The target is a carrier domain-containing protein from Gammaproteobacteria.

Target sequence: MPESLIRTGIENKLLEQINVTASQATRGKEPCLQSYDKDIRIADLGLDSLKLVELVFELEAEFGIDVDESMLIQVSTLGDLVELIFTAIHAEVAT

Starting nanobody, numbered sequentially along the chain: QVQLQESGGGLVQAGGSLRLSCAASGNIPGNGTRGWYRQAPGKEREFVASIHNTVSTDYADSVKGRFTISRDNAKNTVYLQMNSLKPEDTAVYYCAVVIFYPPGRLTIDEYWGQGTQVTVSS

Predicted complex (target, then binder):
Amino acid sequence: MPESLIRTGIENKLLEQINVTASQATRGKEPCLQSYDKDIRIADLGLDSLKLVELVFELEAEFGIDVDESMLIQVSTLGDLVELIFTAIHAEVAT
Amino acid sequence: QVQLQESGGGLVQAGGSLRLSCAASGNIPGNGTRGWYRQAPGKEREFVASIHNTVSTDYADSVKGRFTISRDNAKNTVYLQMNSLKPEDTAVYYCAVVIFYPPGRLTIDEYWGQGTQVTVSS
């Protein structure tokens, strides 16, 4: 299994979805992020709580995973979110 | 369907250089990630390098500063320039592509080439 390539794909999808969600909040002028960095804090994305819920919902749909609030409490950076998604995808494939 | 063909492997002395090529047939969507893996005898297949349109290139620690991944979109080809080769780099090198398909049910397709042998003599 090419885990590093899969993580890179997750990173790309995450960046795209963050920028779509932030574009809606900023009327679509500029992307929120120019590039992925695992150390970027989710709290620093400038999204209000409603937009964060929308982001999680879109990521669940995109990746075919189910993410609950207890999983999200442990996530503070984009890197943490990528690993949560990666783990959830592999749990779904293994079944 | 994507088919991958590696070329450029061979025998080289330590300190030498090789450039591997991976030509793809078929459409690789913009969300596809391309990369190289290698497998030495008796070892697990390991990550070497990756390239993507919107995420920076990445490298295994053991090859940083010596190997460079690049692409030529017009030829639908990815390259691995390998410099300062060591006997430890001896392996079969595999080109790989991972593609995420669109919404509904997530499908992650992985495609592999047949591999090309790289042998670094001391």
């Amino acid at each position: 299994m090419p885990e590093s390539l899969i993580r890179t794909g997750i990173e790309n999808k995450l960046l795209e979805q963050i920028n779509v969600t932030a574009s809606q909040a900023t009327r679509g002028k500029e992307p929120c992020l120019q590039s992925y960095d695992k150390d970027i804090r989710i709290a620093d994305l400038g999204l209000d709580s409603l937009k964060l819920v929308e982001l999680v919902f879109e990521l669940e749909a995109e990746f075919g995973i189910d993410v609950d609030e207890s999983m999200l409490i442990q996530v503070s950076t984009l890197g943490d979110l990528v690993e949560l998604i990666f783990t959830a995808i592999h749990a779904e494939v293994a079944t | 369907q994507v088919q991958l063909q590696e070329s450029g492997g061979g025998l080289v002395q330590a300190g030498g250089s090789l450039r591997l090529s991976c030509a793809a047939s078929g459409n690789i969507p913009g969300n596809g990630t391309r990369g190289w893996y290698r497998q030495a005898p008796g070892k697990e297949r390991e990550f070497v390098a990756s390239i993507h349109n919107t995420v920076s290139t990445d490298y295994a620690d053991s090859v940083k500063g010596r190997f460079t991944i690049s692409r030529d979109n017009a030829k639908n080809t990815v390259y691995l320039q390998m410099n300062s080769l060591k006997p430890e780099d001896t392996a079969v090198y595999y080109c790989a592509v991972v593609i995420f398909y669109p919404p509904g049910r997530l499908t992650i397709d992985e495609y592999w080439g047949q591999g090309t042998q790289v042998t670094v003599s001391s």

All structures and binding outcomes described here are computed, not measured.

## Variant 1: N31I+T54E+E110L

In the starting nanobody, our first baseline, N31 in CDR1 has no stable contact, T54 in CDR2 grazes target N12, and E110 in CDR3 rests against target P2. Mutating all three is predicted to impair binding. The model cannot place the variant reliably, so there are no new contacts to read and no way to single out a mutation.

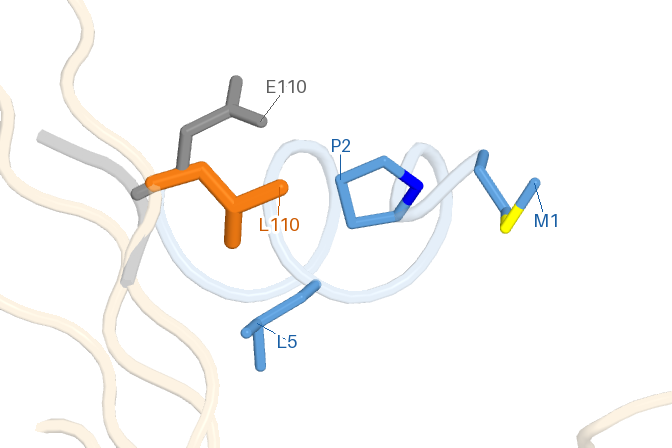
E110L near target M1, P2 and L5, with the old side chain gray, the new one orange and target residues blue. Throughout, dashed lines are the polar contacts of just the one model drawn; the text goes by what most predictions agree on, which may be fewer bonds.

## Variant 2: V98I+L106K

Both positions are in CDR3. V98 sits against target P2, L5 and I6, at the start of the N-terminal helix, while L106 only brushes target F63 and G64. By the model, this variant is less likely to bind, and its position on the target is uncertain. Isoleucine may crowd a spot that valine already fills, or the charged lysine may suit its nonpolar surroundings poorly.

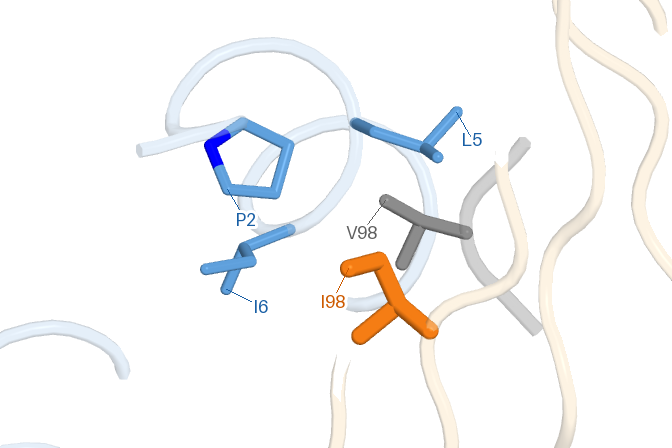
V98I with target P2, L5 and I6.

## Variant 3: R34F+V98F+L106M

The same two CDR3 positions change, along with R34 in CDR1, which lightly touches target L5. The combination is predicted to be damaging, and again no dependable binding mode emerges. All three replacements are hydrophobic, so nonpolar character alone seems insufficient. A ring at 98 may be too bulky, though the other mutations could also be responsible.

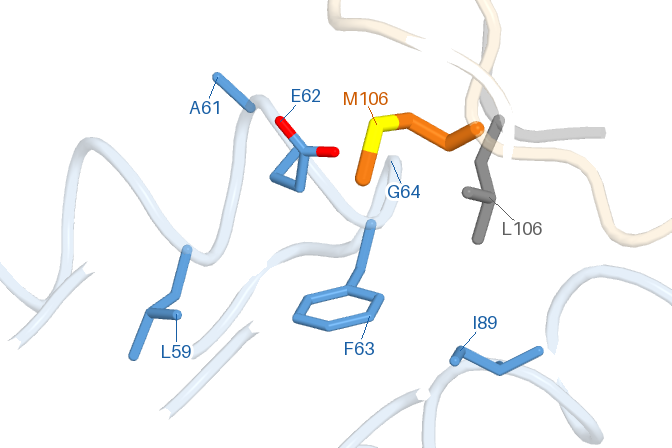
L106M, laid onto the earlier design's pose, with target L59, A61, E62, F63, G64 and I89.

## Variant 4: T33V

T33 in CDR1 lies against L5 and T8 of the target helix. Its replacement is predicted to be advantageous, and T33V enters the baseline.

Valine touches the same two residues. It has nearly the shape of threonine, with a methyl in place of the hydroxyl. The likely benefit is that a polar group no longer has to give up water to sit beside a leucine. As the only mutation, it can take the credit.

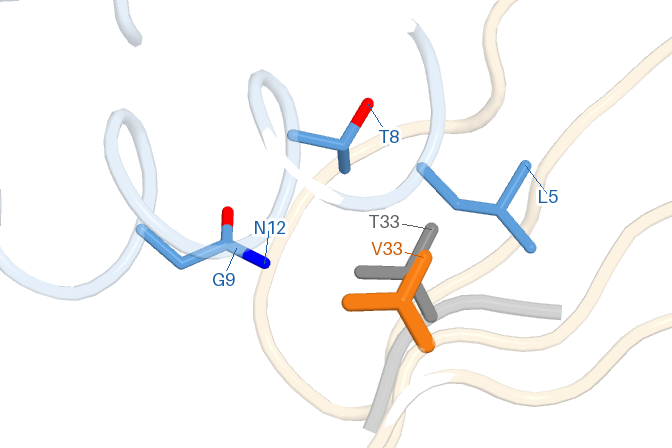
T33V with target L5, T8, G9 and N12.

## Variant 5: T54G+L106V

In the new baseline, T54 has no lasting contact and L106 leans on target I89. The pair is predicted to be tolerated, with about the same result as the baseline, and is not kept.

G54 makes no stable contact either, while V106 touches target F63 as well as I89. Elsewhere, binder S56 gains a hydrogen bond to target N12, and binder P103 leaves target E62. These changes may offset one another or simply matter little.

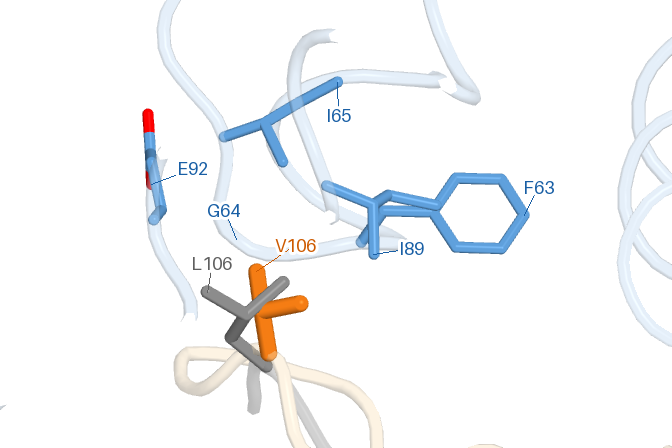
L106V with target F63, G64, I65, I89 and E92.

## Variant 6: I108F+E110M

In CDR3, I108 contacts target I6 and I89, and E110 contacts target P2. The variant is inferior by the score.

F108 keeps both partners, and M110 reaches target M1 in addition to P2. The contacts therefore do not explain the decline, and a longer list of neighbors need not mean a better fit.

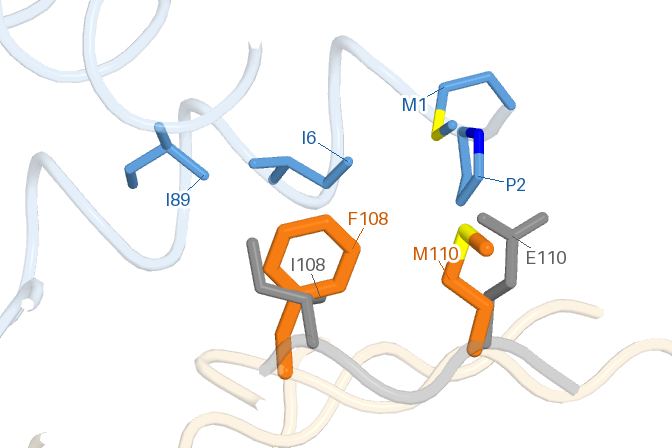
I108F+E110M with target M1, P2, I6 and I89.

## Variant 7: T54G+S56V

Neither of these CDR2 residues holds a consistent contact in the baseline. Changing them together is predicted to improve binding, and both mutations are carried forward.

V56 lies against target T8, E11 and N12, and its backbone hydrogen-bonds to N12, which G54 only skims. Binder S50 and H52 now touch target T8, with S50 forming a hydrogen bond. In CDR3, F100 loses target I10 and I108 loses target I89.

CDR2 appears to settle onto the helix, where valine can cover the carbon portions of polar side chains. T54G was also in the neutral variant 5, which points toward S56V, but neither is tested alone.

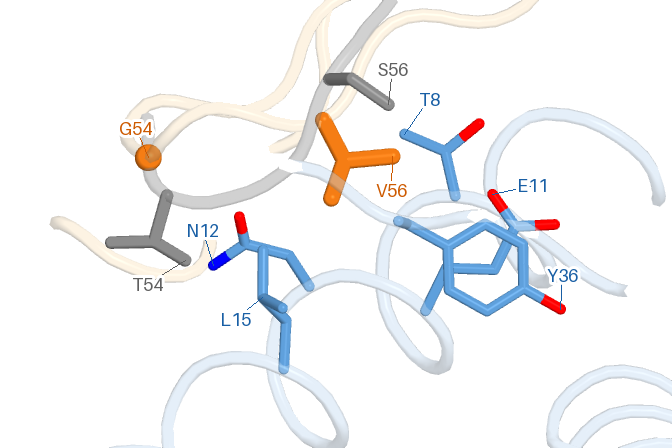
T54G+S56V, with the old binder laid onto the new pose, near target T8, E11, N12, L15 and Y36.

## Variant 8: V55G+D58N

In CDR2, the backbone of V55 hydrogen-bonds to target N12, and D58 sits close to target E11, another negative charge. The model rates this variant much less likely to bind.

G55 has no stable contact, and N58 only just reaches target T8 and E11. Binder S50 and V56 both lose target T8. Removing a charge repulsion would ordinarily help, so one possibility is that a second glycine, next to G54, leaves the loop too flexible.

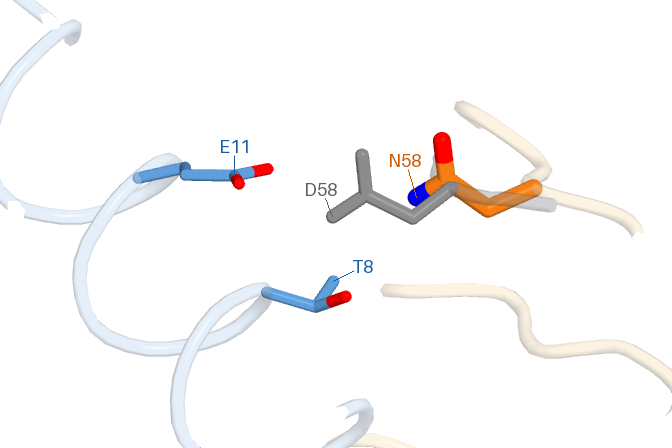
D58N with target T8 and E11.

## Variant 9: S50G+V98L

S50 in CDR2 touches target L5 and T8 and hydrogen-bonds to the latter. V98 still meets target P2, L5 and I6. The mutations are predicted to impair binding severely, leaving no trustworthy model of the complex.

Glycine lacks the hydroxyl that bonded to T8, and leucine is longer than valine. Isoleucine, phenylalanine and leucine at 98 have now all appeared in poorer variants, suggesting limited room, although each came with other mutations.

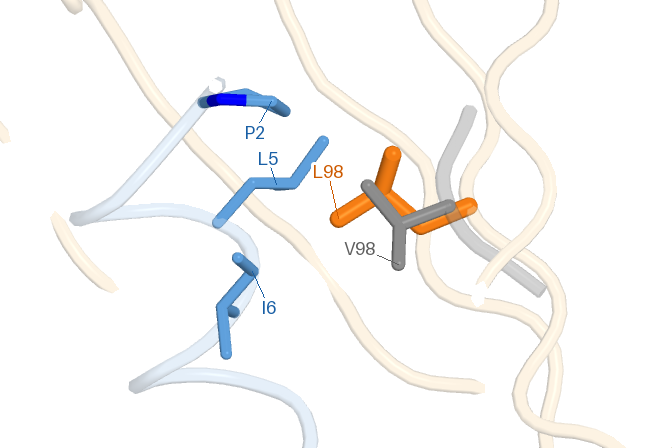
V98L with target P2, L5 and I6.

## Variant 10: V33L+V56A+D58E

V33 contacts target L5 and T8, V56 covers target T8, E11 and N12, and D58 remains near target E11. This variant is far inferior by the score, and the model finds no convincing placement for it.

Each change has a plausible cost. Leucine may overfill position 33, alanine offers less surface at 56, and glutamate keeps a negative charge near the target's glutamate.

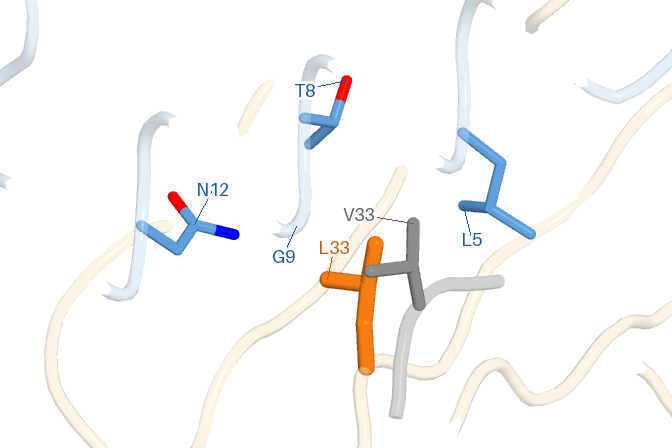
V33L with target L5, T8, G9 and N12.

## Variant 11: R34Y+I51F+G54F

Three aromatic residues replace R34, which brushes target L5, I51 in CDR2, which has no regular contact, and G54, which brushes target N12. The set is predicted to be highly damaging, with no reliable pose.

Such slight original contacts do not account for the loss. The rings may instead disturb the nanobody's own packing or loop shapes.

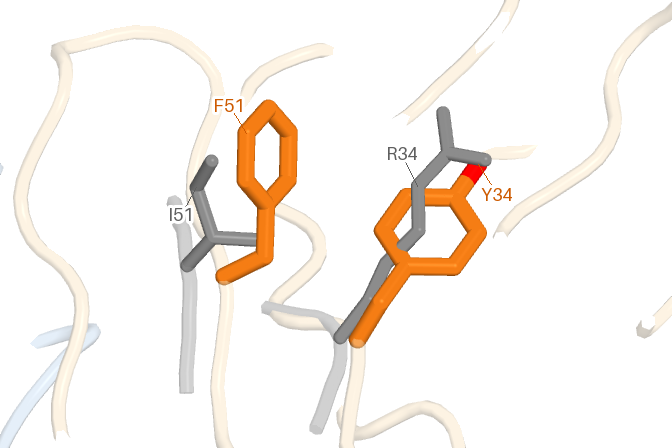
R34Y+I51F, with no target residue close enough to be drawn.

## Variant 12: H52S+D58N+I108L

H52 in CDR2 touches target T8 and N12 and hydrogen-bonds to N12. D58 faces target E11, and I108 touches target I6. By the model, the variant is more likely to bind, and all three mutations join the baseline.

The smaller S52 keeps the contact and hydrogen bond with N12, and L108 stays on I6. N58 hydrogen-bonds to both target T8 and E11. Binder V55 gives up its backbone bond to N12, and V56 loses T8.

An amide can donate a hydrogen bond to the glutamate that aspartate repelled, a plausible source of the gain. Yet D58N was also in variant 8, where those bonds did not form, so any benefit seems to depend on the surrounding loop.

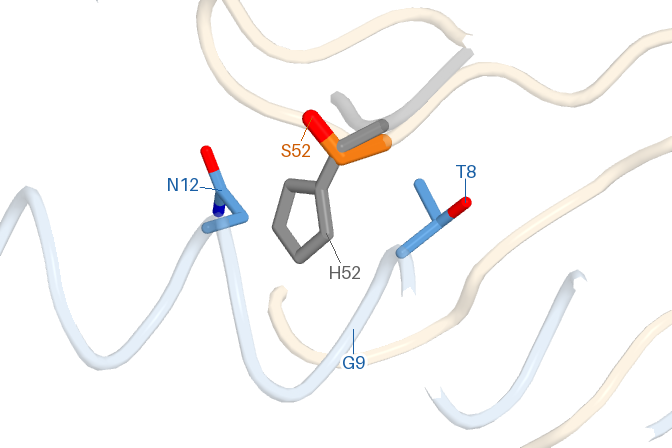
H52S with target T8, G9 and N12.

## Variant 13: Y101N+L106V

Neither CDR3 residue has a persistent target contact in this baseline. The variant is superior by the score, so both mutations are retained.

N101 comes just within reach of target E62, V106 makes no stable contact, and binder L108 picks up target V93. Direct contacts explain little here, though the smaller side chains may let the loop sit differently. L106V was part of the neutral variant 5, but on a different baseline, so the credit cannot be assigned.

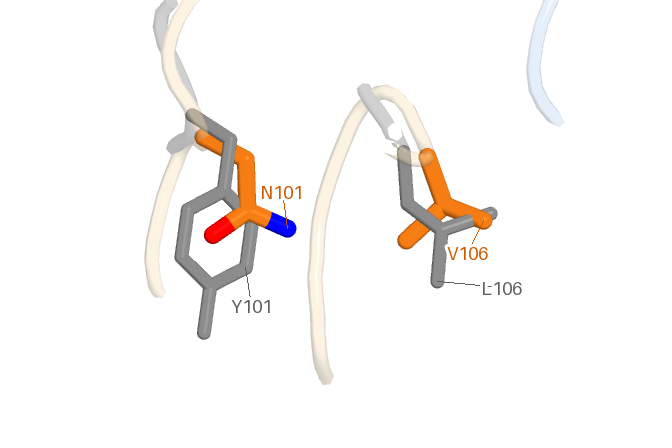
Y101N+L106V, with no target residue close enough to be drawn.

## Variant 14: R34K+G35S

These adjacent CDR1 residues both make only glancing contact with target L5. Mutating them is predicted to impair binding greatly.

K34 has no stable contact, S35 still grazes L5, and the nanobody shifts on the target. Binder V33 moves from target L5 and T8 to G9, N12 and K13, farther along the helix, while framework Y37 loses target P2. Even a small side chain at 35 may take up space that L5 needs, or arginine at 34 may support the nanobody's structure.

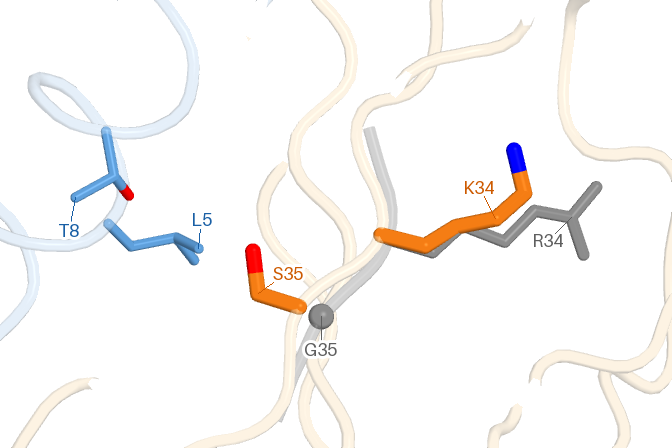
R34K+G35S, with the old binder laid onto the new pose, near target L5 and T8.

## Variant 15: V33L+S50H

V33 and S50 both touch target L5 and T8, and S50 also hydrogen-bonds to T8. The variant is much less likely to bind, by the model, which cannot settle on a binding mode.

Both mutations add bulk against the same part of the helix, so crowding is a reasonable inference. Together with variant 9, this hints that position 50 needs a small side chain that retains a hydroxyl.

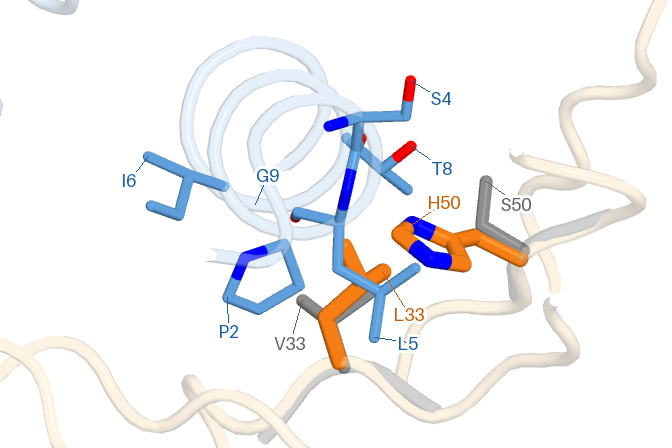
V33L+S50H, laid onto the earlier design's pose, with target P2, S4, L5, I6, T8 and G9.

## Variant 16: T107L

T107 in CDR3 touches V93, near the target's C-terminus. Leucine here is predicted to be tolerated, with no clear gain, and the baseline stays as it is.

L107 reaches target G64, I65, I89, E92 and V93. Binder F100 gains target I89, while binder N31 and N101 form hydrogen bonds to target E62 and the backbone of target A61, respectively. The contacts do not explain why so many additions change so little, though this region may be peripheral to binding.

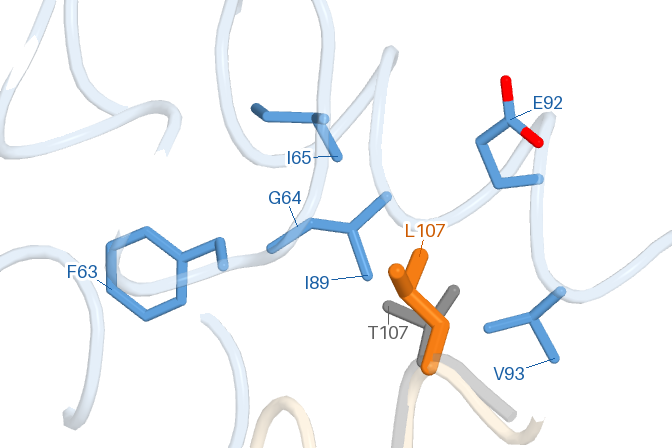
T107L with target F63, G64, I65, I89, E92 and V93.

## Variant 17: V33T+G35M

V33, against target L5 and T8, reverts to threonine, and G35, at the edge of target L5, becomes methionine. The pair is predicted to be very damaging, and the model offers no credible complex.

The reversion undoes the favorable change of variant 4. The starting design could still be placed with threonine, however, so a long side chain at 35 probably adds a problem of its own, consistent with variant 14.

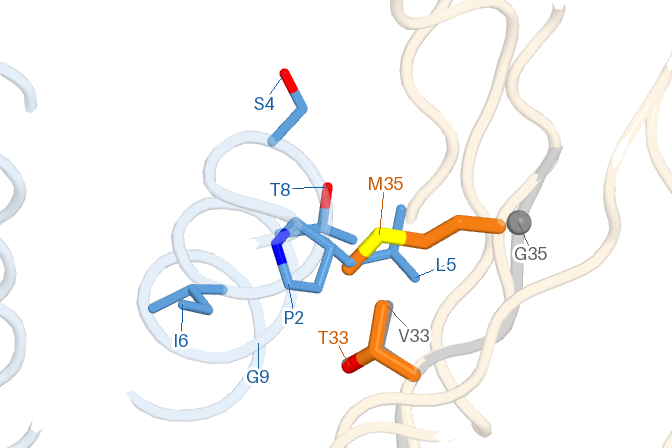
V33T+G35M, laid onto the earlier design's pose, with target P2, S4, L5, I6, T8 and G9.

## The final design and its target

The best design is variant 13, which carries T33V+H52S+T54G+S56V+D58N+Y101N+L106V+I108L. It is far superior to the starting nanobody by the score, and its interface is predicted with confidence.

Final sequence: QVQLQESGGGLVQAGGSLRLSCAASGNIPGNGVRGWYRQAPGKEREFVASISNGVVTNYADSVKGRFTISRDNAKNTVYLQMNSLKPEDTAVYYCAVVIFNPPGRVTLDEYWGQGTQVTVSS

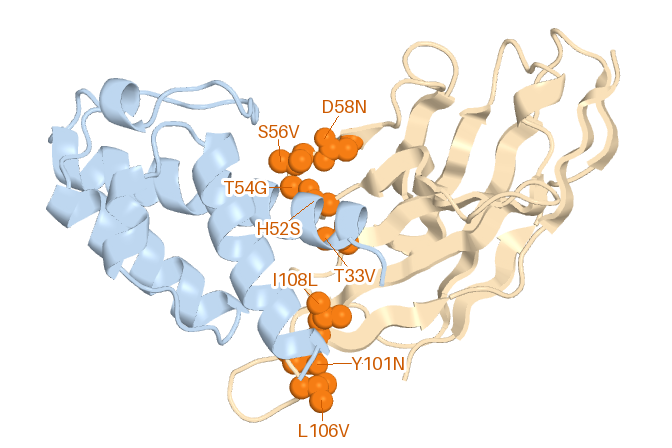
The final complex, with the target pale blue, the binder pale orange and side chains that differ from the start as orange spheres.

The predictions favor a binder that fits closely along the target's N-terminal helix. At its nonpolar start, target P2, L5 and I6 are met by compact valines at binder positions 33 and 98. Framework Y37, F47 and W112 and CDR3 E110 surround this end, with Y37 hydrogen-bonding to the backbone of target S4. Binder F100 covers target I6, G9 and F63, and aliphatic L108 links target I6 and V93.

Farther along, target T8, E11 and N12 favor small, neutral hydrogen-bonding partners in CDR2: serine at 50 and 52 and asparagine at 58, with valine at 56 providing a nonpolar surface.

The predictions argue against larger residues at binder positions 33, 50 and 98, replacing R34 or G35, glycine at 50 or 55, and a negative charge facing target E11. Most of these warnings come from combined mutations and are less certain than the preference for valine over threonine at 33. Extra contacts around target I89 and V93 bring no clear predicted benefit by themselves, so the fit along the N-terminal helix deserves priority.